The target is a putative pterin-4-alpha-carbinolamine dehydratase from Actinomycetes, or possibly one domain of it: MAVITSREFHEASGVTDWRATRAGAAAYFDTRDFNAGAAFVAEIAKLADAANHHPDVDLRYRGVTVRVVTHSAGGLTHKDVELARQISEAANRLGISADPSRLPPPTDPTHGGSPD

The starting design is a 94-residue minibinder: DDDDDRGIRIRFDSDNPYVLAISLDSNGVFIFRIRRRDDSRPVAEFRLERDADGRYRLVELFNDDPNVSASSSPDGNSFDINFSRGSFLPFPRR

Computed backbone of the complex, before any changes:
């Protein structure tokens, strides 16, 4: 599985919700409340299981942050593009808007989440 | 008055041998079922319960796999569900 650059990731269709770095790609989804976020995370889990490729997920009261990376490849691959696209499509079907300006600052290449 | 810092962080190893199924029951209780990829039977199950103060607690229903673990943050506002790849076992069994 070939590693792709951040530029190559952003050139793919259907991933405008996502911001790529060398460490991975992340998106923030404004789910508004915890139960809507939990339902969205359950959908993400179904997509990940079907793809045999799993993201990190951070469920907070107002939103869900999702980060994709291919750990065995040491970066982003087309698996990450496809999973990211599918997650954005699921968010759209659920009426959930993304907001890239709400992504936490990058702190560690392994994954995002809480600042330390 | 929700706190954006409260929540659940779920960490997968993207190439690990486990599958996590997440569901909500009719009462809104979040249930995590972990199984191995080649087995439809779960090896572990956790439930996210809400206490009288409105805080979430991750309750272990069962865990038959030493490579699966779950923990809460010291402030009780976040939870990790972790999967070992088995690379930390010193001598794999054959």
């Amino acid at each position: 599985m070939a590693v792709i650059t951040s530029r190559e990731f952003h050139e793919a269709s259907g991933v405008t919700d996502w911001r790529a770095t060398r460490a991975g790609a992340a998106a923030y989804f404004d789910t508004r409340d915890f139960n809507a976020g939990a339902a969205f995370v359950a959908e993400i889990a179904k997509l990940a299981d079907a793809a045999n490729h799993h993201p990190d997920v951070d469920l907070r009261y107002r939103g869900v942050t999702v980060r994709v990376v291919t750990h065995s490849a040491g970066g982003l691959t087309h698996k990450d593009v496809e999973l990211a696209r599918q997650i954005s499509e699921a968010a759209n079907r659920l009426g959930i808007s993304a907001d890239p300006s709400r992504l936490p600052p990058p702190t560690d290449p392994t994954h995002g989440g809480s600042p330390d | 008055d929700d706190d954006d810092d409260r929540g659940i962080r779920i960490r997968f190893d993207s190439d690990n041998p486990y599958v996590l199924a997440i569901s909500l029951d009719s009462n809104g209780v979040f249930i995590f079922r972990i199984r191995r990829r080649d087995d439809s039977r779960p090896v572990a199950e956790f439930r996210l319960e809400r206490d009288a103060d409105g805080r979430y607690r991750l309750v272990e229903l069962f865990n038959d796999d030493p490579n699966v673990s779950a923990s809460s943050s010291p402030d009780g506002n976040s939870f990790d569900i972790n999967f070992s790849r088995g690379s930390f076992l010193p001598f794999p069994r054959r």

The target site spans a helical face from F34 to D49, a loop from N52 to P55, a strand from D56 to L59 followed by R60 and Y61, and the stretch from V69 to S72. All structures and outcomes here are computed, with no experimental check. Each round mutates the running best, initially the starting design, which the model cannot place confidently on the target.

Round 1 makes D2->I/R9->V/I10->H/S14->D, changing two loop positions and two in the binder's first strand, none with established contacts. The modeled complex suggests looser binding than for the running best. The placement remains uncertain, so contacts offer no explanation, and the mutations are dropped.

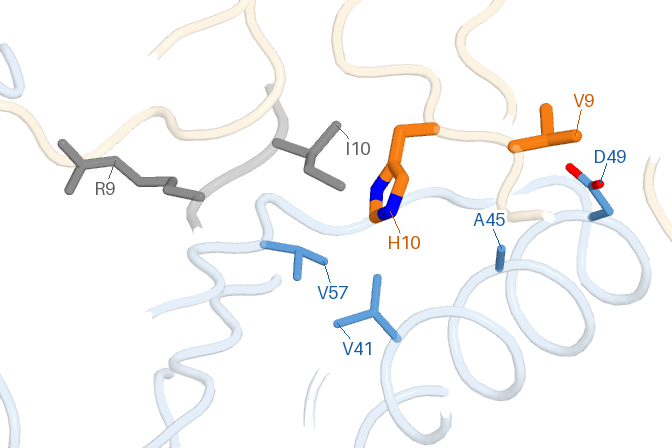
R9->V/I10->H near target V41, A45, D49 and V57, with the old binder laid onto the new pose, old side chains gray, new ones orange and target residues blue. Here and below, any dashes link polar atoms that lie close in one sampled model; the discussion ignores those that don't recur across predictions.

Round 2 tries D2->E/I8->P/V19->I/F30->Y, touching a loop and each of the first three strands, again without known contacts. The set is expected to lower affinity and is discarded. No reliable pose emerges, though proline, lacking a backbone NH, may suit a strand poorly.

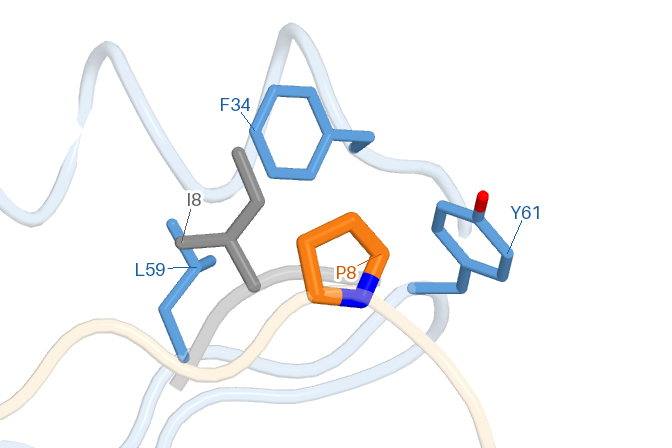
I8->P near target F34, L59 and Y61, with the old binder laid onto the new pose.

Round 3 applies F30->K/E45->A to the third and fourth strands, whose partners are unknown. Due to this pair, the predicted interaction is undermined. The binder still has no settled position to explain why, and neither mutation is kept.

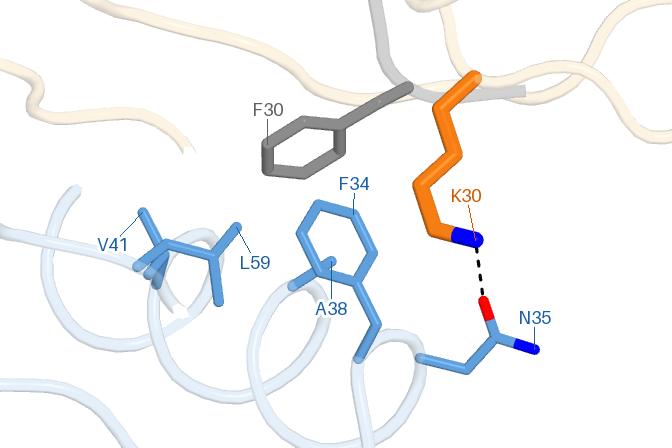
F30->K near target F34, N35, A38, V41 and L59.

Round 4 makes S14->V/F30->L, putting aliphatic side chains at loop and strand positions with no assigned contacts. The model suggests binding is about unchanged. The pose stays unresolved, and the starting design remains the running best.

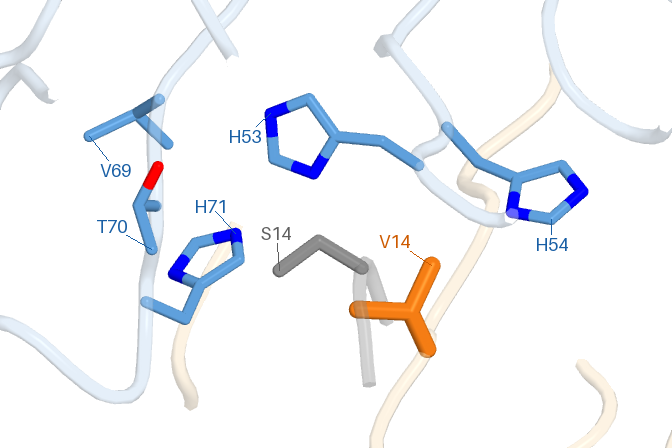
S14->V near target H53, H54, V69, T70 and H71.

Round 5 tries N16->S/V19->N, in the second strand and the loop before it, where contacts are likewise unknown. The pair is expected to raise affinity and is carried forward. A confident pose appears, with binder N19 against target D49 and binder S16 lacking a steady partner. A polar amide may suit that acidic neighbor better than valine, though the two mutations are not tested separately.

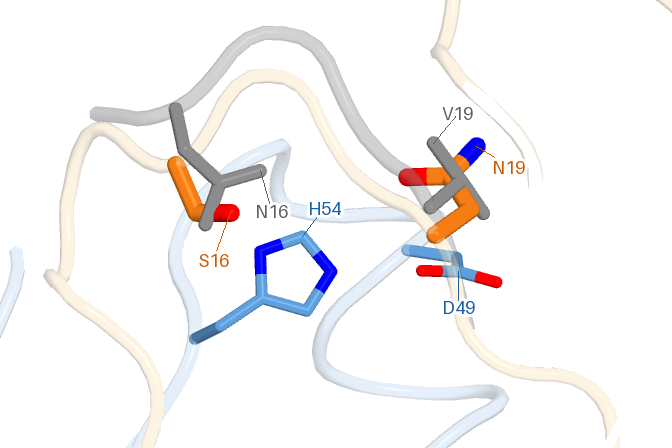
V19->N/N16->S near target D49 and H54.

Round 6 applies F12->L/S14->D. Binder F12 rests on target H54 and P55 and hydrogen-bonds through its backbone to D56, while binder S14 bonds to the backbone of target V69 and H71. The predicted interaction is undermined, and the pair is rejected. The pose becomes uncertain, perhaps because leucine lacks the flat ring, or because aspartate cannot donate hydrogen bonds as serine does.

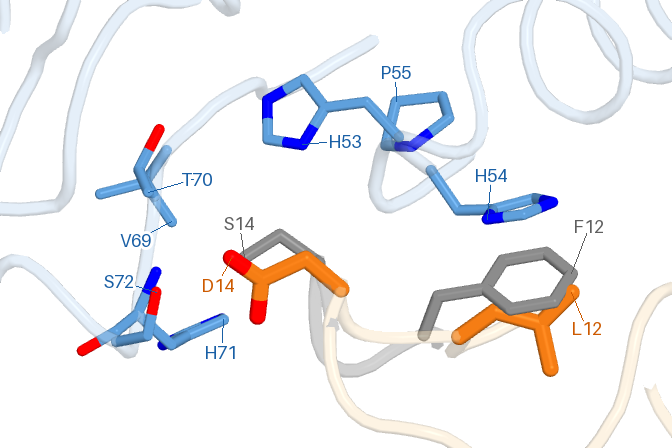
S14->D/F12->L near target H53, H54, P55 and V69 to S72.

Round 7 makes R6->N/G7->S/S14->D/N19->A. Binder R6 lies on target Y61 and pairs with its backbone, G7 grazes target F34, L59 and R60, and S14 and N19 hold the contacts just described. The model suggests looser binding, so the set is dropped. Again the pose is lost. S14->D recurs in three unfavorable sets, making it a suspect, although it is never isolated.

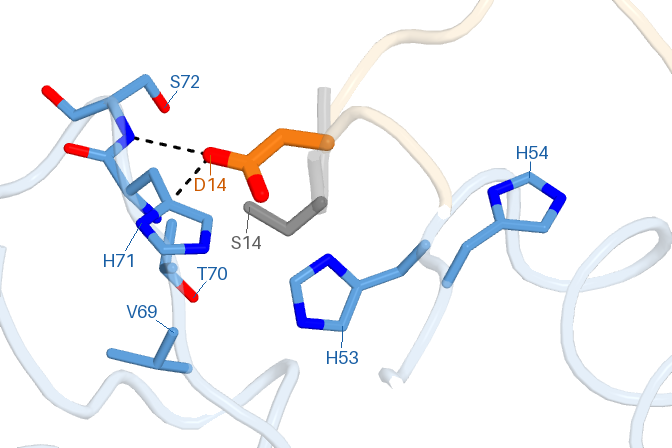
S14->D near target H53, H54 and V69 to S72.

Round 8 tries R6->F/L24->R, replacing the arginine on target Y61 and a second-strand leucine that brushes target N35. Affinity is expected to rise, and both are kept. Binder F6 packs against target F34 and Y61, while R24 only brushes N35. A ring plausibly suits this aromatic patch. Elsewhere, binder Y18 gains a backbone bond to target H54 and binder R37 meets target N52, though binder F30 leaves target F34.

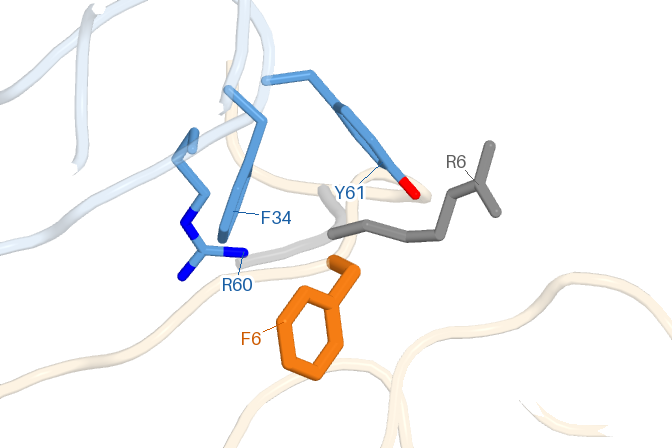
R6->F near target F34, R60 and Y61.

Round 9 applies D4->E/Y18->F. Binder D4 has no stable partner, and Y18 uses its backbone to bond to target H54. The predicted interaction is reinforced, giving a new running best. Neither position changes its contacts, so any benefit seems indirect. Binder D15 now bonds to target S72 and binder F30 returns to target F34, while binder S14 loses a backbone bond to target H54.

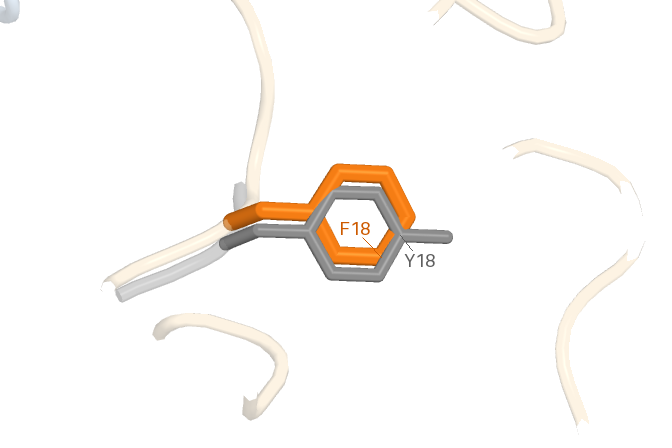
Y18->F, with no target residue close enough to draw.

Round 10 makes F30->P/N67->D. Binder F30 covers target F34 and A38, while loop residue N67 has no lasting contact. The model suggests much looser binding, and the pair is discarded. P30 reaches only F34, binder F6 leaves target Y61, and binder S14 loses bonds to target H71. Proline probably distorts the third strand as well as covering less surface.

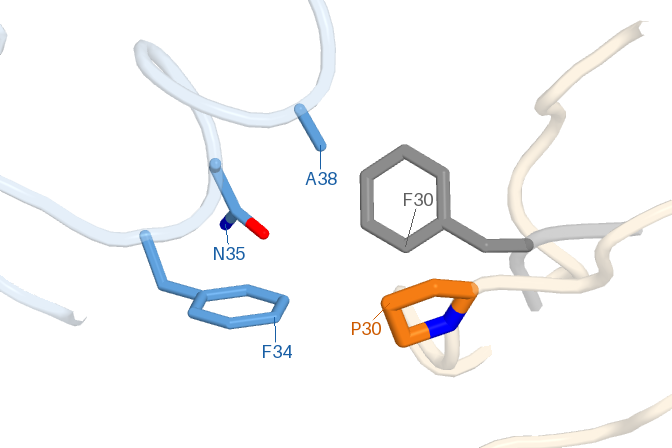
F30->P near target F34, N35 and A38.

Round 11 tries D15->L/N77->D in two loops. Binder D15 touches and hydrogen-bonds to target S72, while N77 has no steady partner. Affinity is expected to fall sharply, so neither stays. L15 makes no stable contact, D77 skims target R60, and binder S14 loses bonds to target V69 and H71. Leucine may unsettle this polar loop.

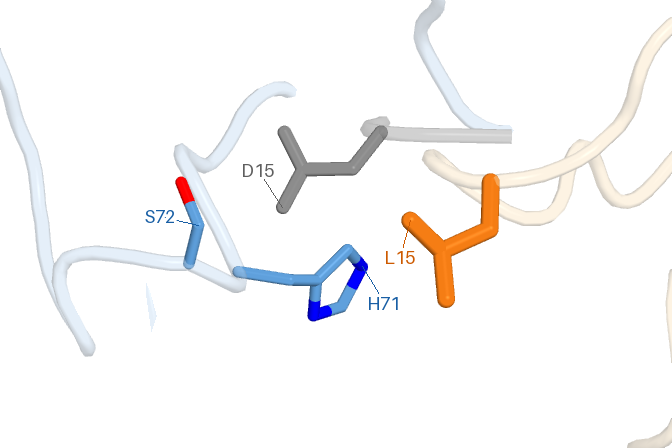
D15->L near target H71 and S72.

Round 12 applies G7->Q/R11->M to the first strand, where G7 grazes target L59 and R60, and R11 grazes target D56. The predicted interaction is severely undermined, and the pair is rejected. Yet Q7 hydrogen-bonds to R60 and M11 packs against D56, so the contacts do not explain the result. Losing glycine's flexibility or arginine's charge could matter.

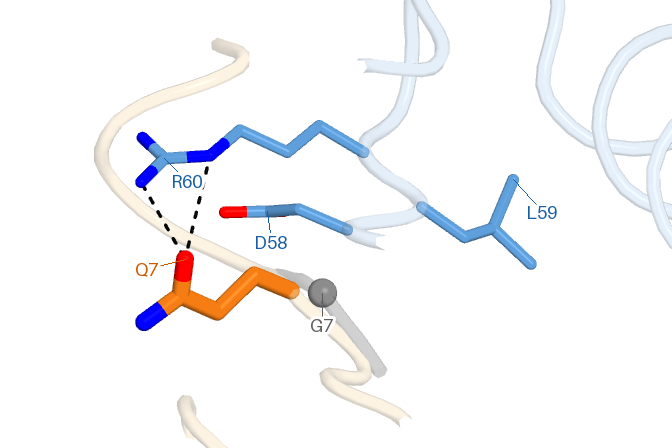
G7->Q near target D58, L59 and R60.

Round 13 makes R9->W/R85->Q. Binder R9 forms a salt bridge with target D58, despite the like charge of target R60 nearby, while loop residue R85 has no stable contact. The model suggests far looser binding, and both are dropped. No reliable pose survives, plausibly because a bulky neutral ring replaces the charge pair.

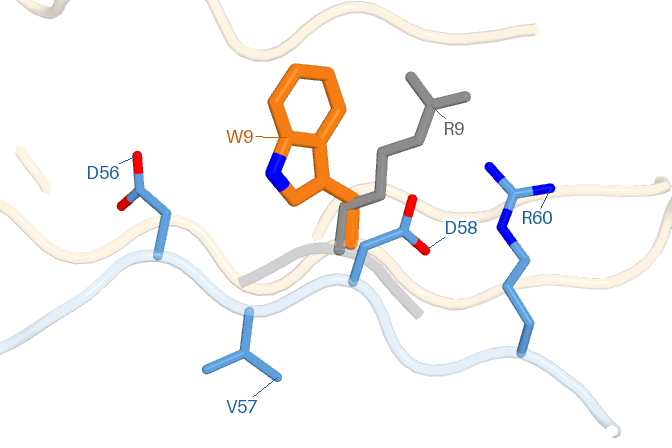
R9->W near target D56, V57, D58 and R60.

Round 14 tries L61->V/N67->D/S78->E/F83->M. Of these binder residues, only S78, in the seventh strand, reaches the target, lightly touching R60. The set is expected to raise affinity and is carried forward. E78 forms a salt bridge with R60, the likeliest contributor, though it is not isolated. The pose shifts: binder S14 and S16 engage target H54, binder F91 meets target D58, and binder D15 loses its bonds to target S72.

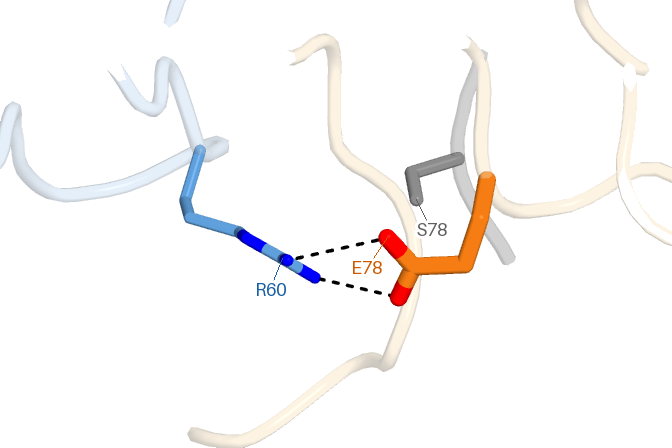
S78->E near target R60.

Round 15 applies D5->S/L20->I. Binder D5 bonds through its backbone to target R60, while L20 does so to target D49 and also rests on A45. The predicted interaction is undermined, so the running best stands. S5 only skims R60, and I20 keeps the D49 bond but loses A45. Isoleucine's branching near the backbone may fit that helix less well.

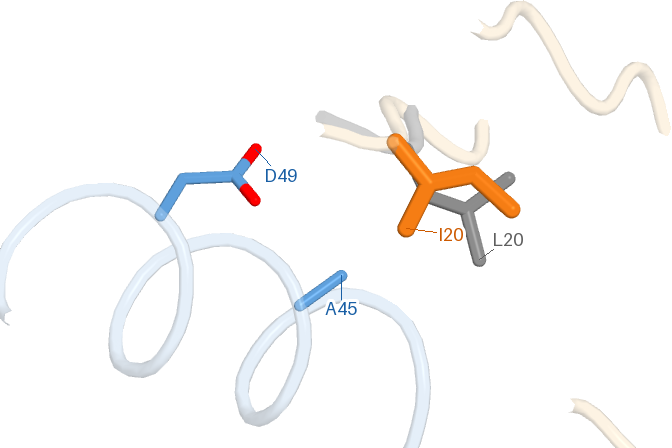
L20->I near target A45 and D49.

Round 16 makes R9->Y/S16->L, replacing the salt-bridge partner of target D58 and the serine against target H54. The model suggests much looser binding, and the pair is discarded. Y9 lies along target D56 to D58 and bonds to target R67, but the pose shifts, L16 loses H54, and binder L20 leaves target A45 and D49. As with tryptophan, a ring seems a poor substitute for arginine's charge, although L16 may share the blame.

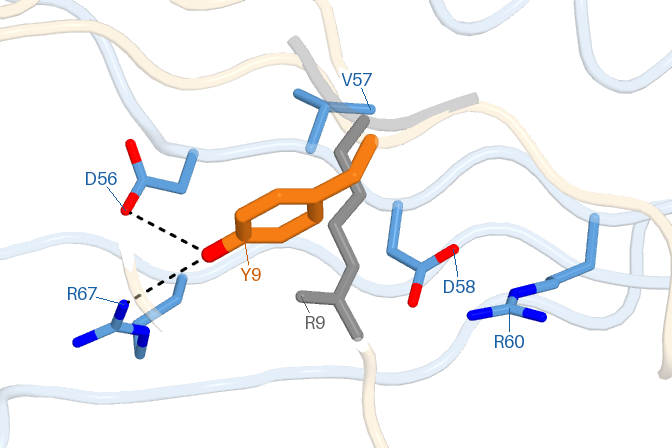
R9->Y near target D56, V57, D58, R60 and R67.

Round 17 tries E4->W/F91->L in the terminal loops, where binder E4 touches target Y61 and F91 touches target D58. Affinity is expected to drop, and neither is kept. Both replacements lack steady contacts, suggesting that extra hydrophobic bulk at position 4 does not make up for the lost packing.

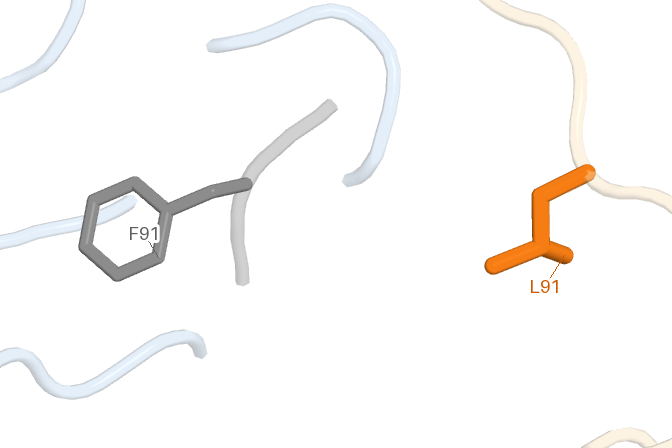
F91->L, with the old binder laid onto the new pose and no target residue close enough to draw.

Round 18 applies D5->N/N82->D. Binder D5 has its backbone bond to target R60, and seventh-strand N82 has no regular partner. The predicted interaction is reinforced, and both are kept. N5 retains the bond, and D82 makes no steady contact. Elsewhere, binder D13 meets target H71 and binder D15 regains S72 on the target, while binder F91 leaves target D58. Any benefit appears indirect.

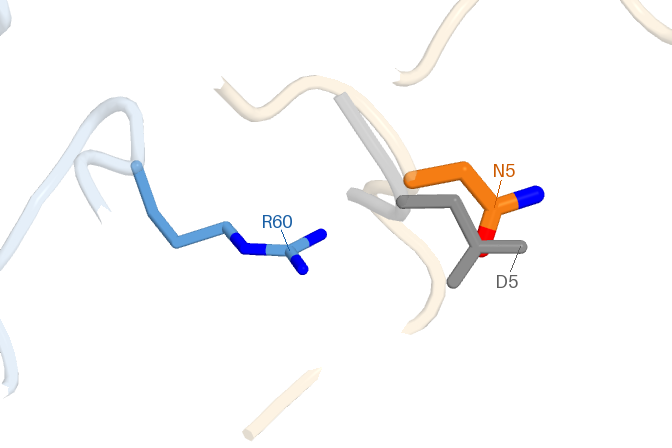
D5->N near target R60.

This design is the overall best, with a confident modeled interface and predicted binding far stronger than the start's: DDDENFGIRIRFDSDSPFNLAISRDSNGVFIFRIRRRDDSRPVAEFRLERDADGRYRLVEVFNDDPDVSASSSPDGNEFDIDMSRGSFLPFPRR

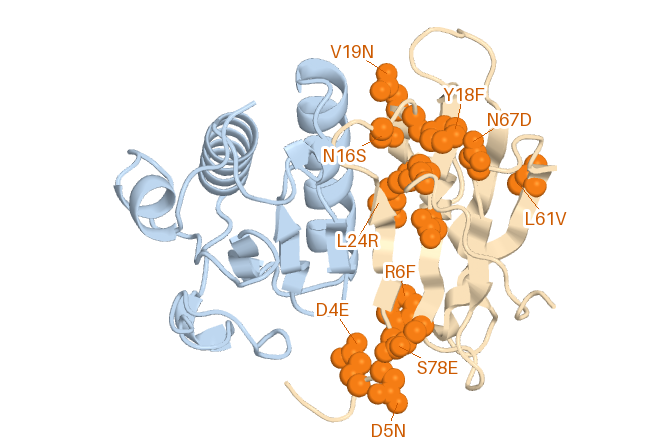
The whole final complex, with the target pale blue, the binder pale orange and side chains that differ from the start as orange spheres.

The predictions favor a binder that pairs strands with this target, with binder I8 and I10 bonding backbone to backbone with target L59 and V57. Beside that pairing, they favor complementary charges: binder R9 near target D58 and binder E78 against target R60. Hydrophobic side chains cover the helical face, with binder F6, F30, L48 and Y56 around target F34, binder I22 on target V41 and A42, and binder L20 on target A45. The other end favors a ring at binder F12 against target H54, small polar residues at binder S14, D15 and S16 toward target H54 and V69 to S72, and binder N19 beside target D49.

The predictions disfavor sets containing strand prolines, aromatics at binder position 9, aspartate at 14, leucine at 15 or 16, or a side chain at G7. Because every round changes several residues, these are inferences about individual positions, and added contacts alone do not guarantee better predicted binding.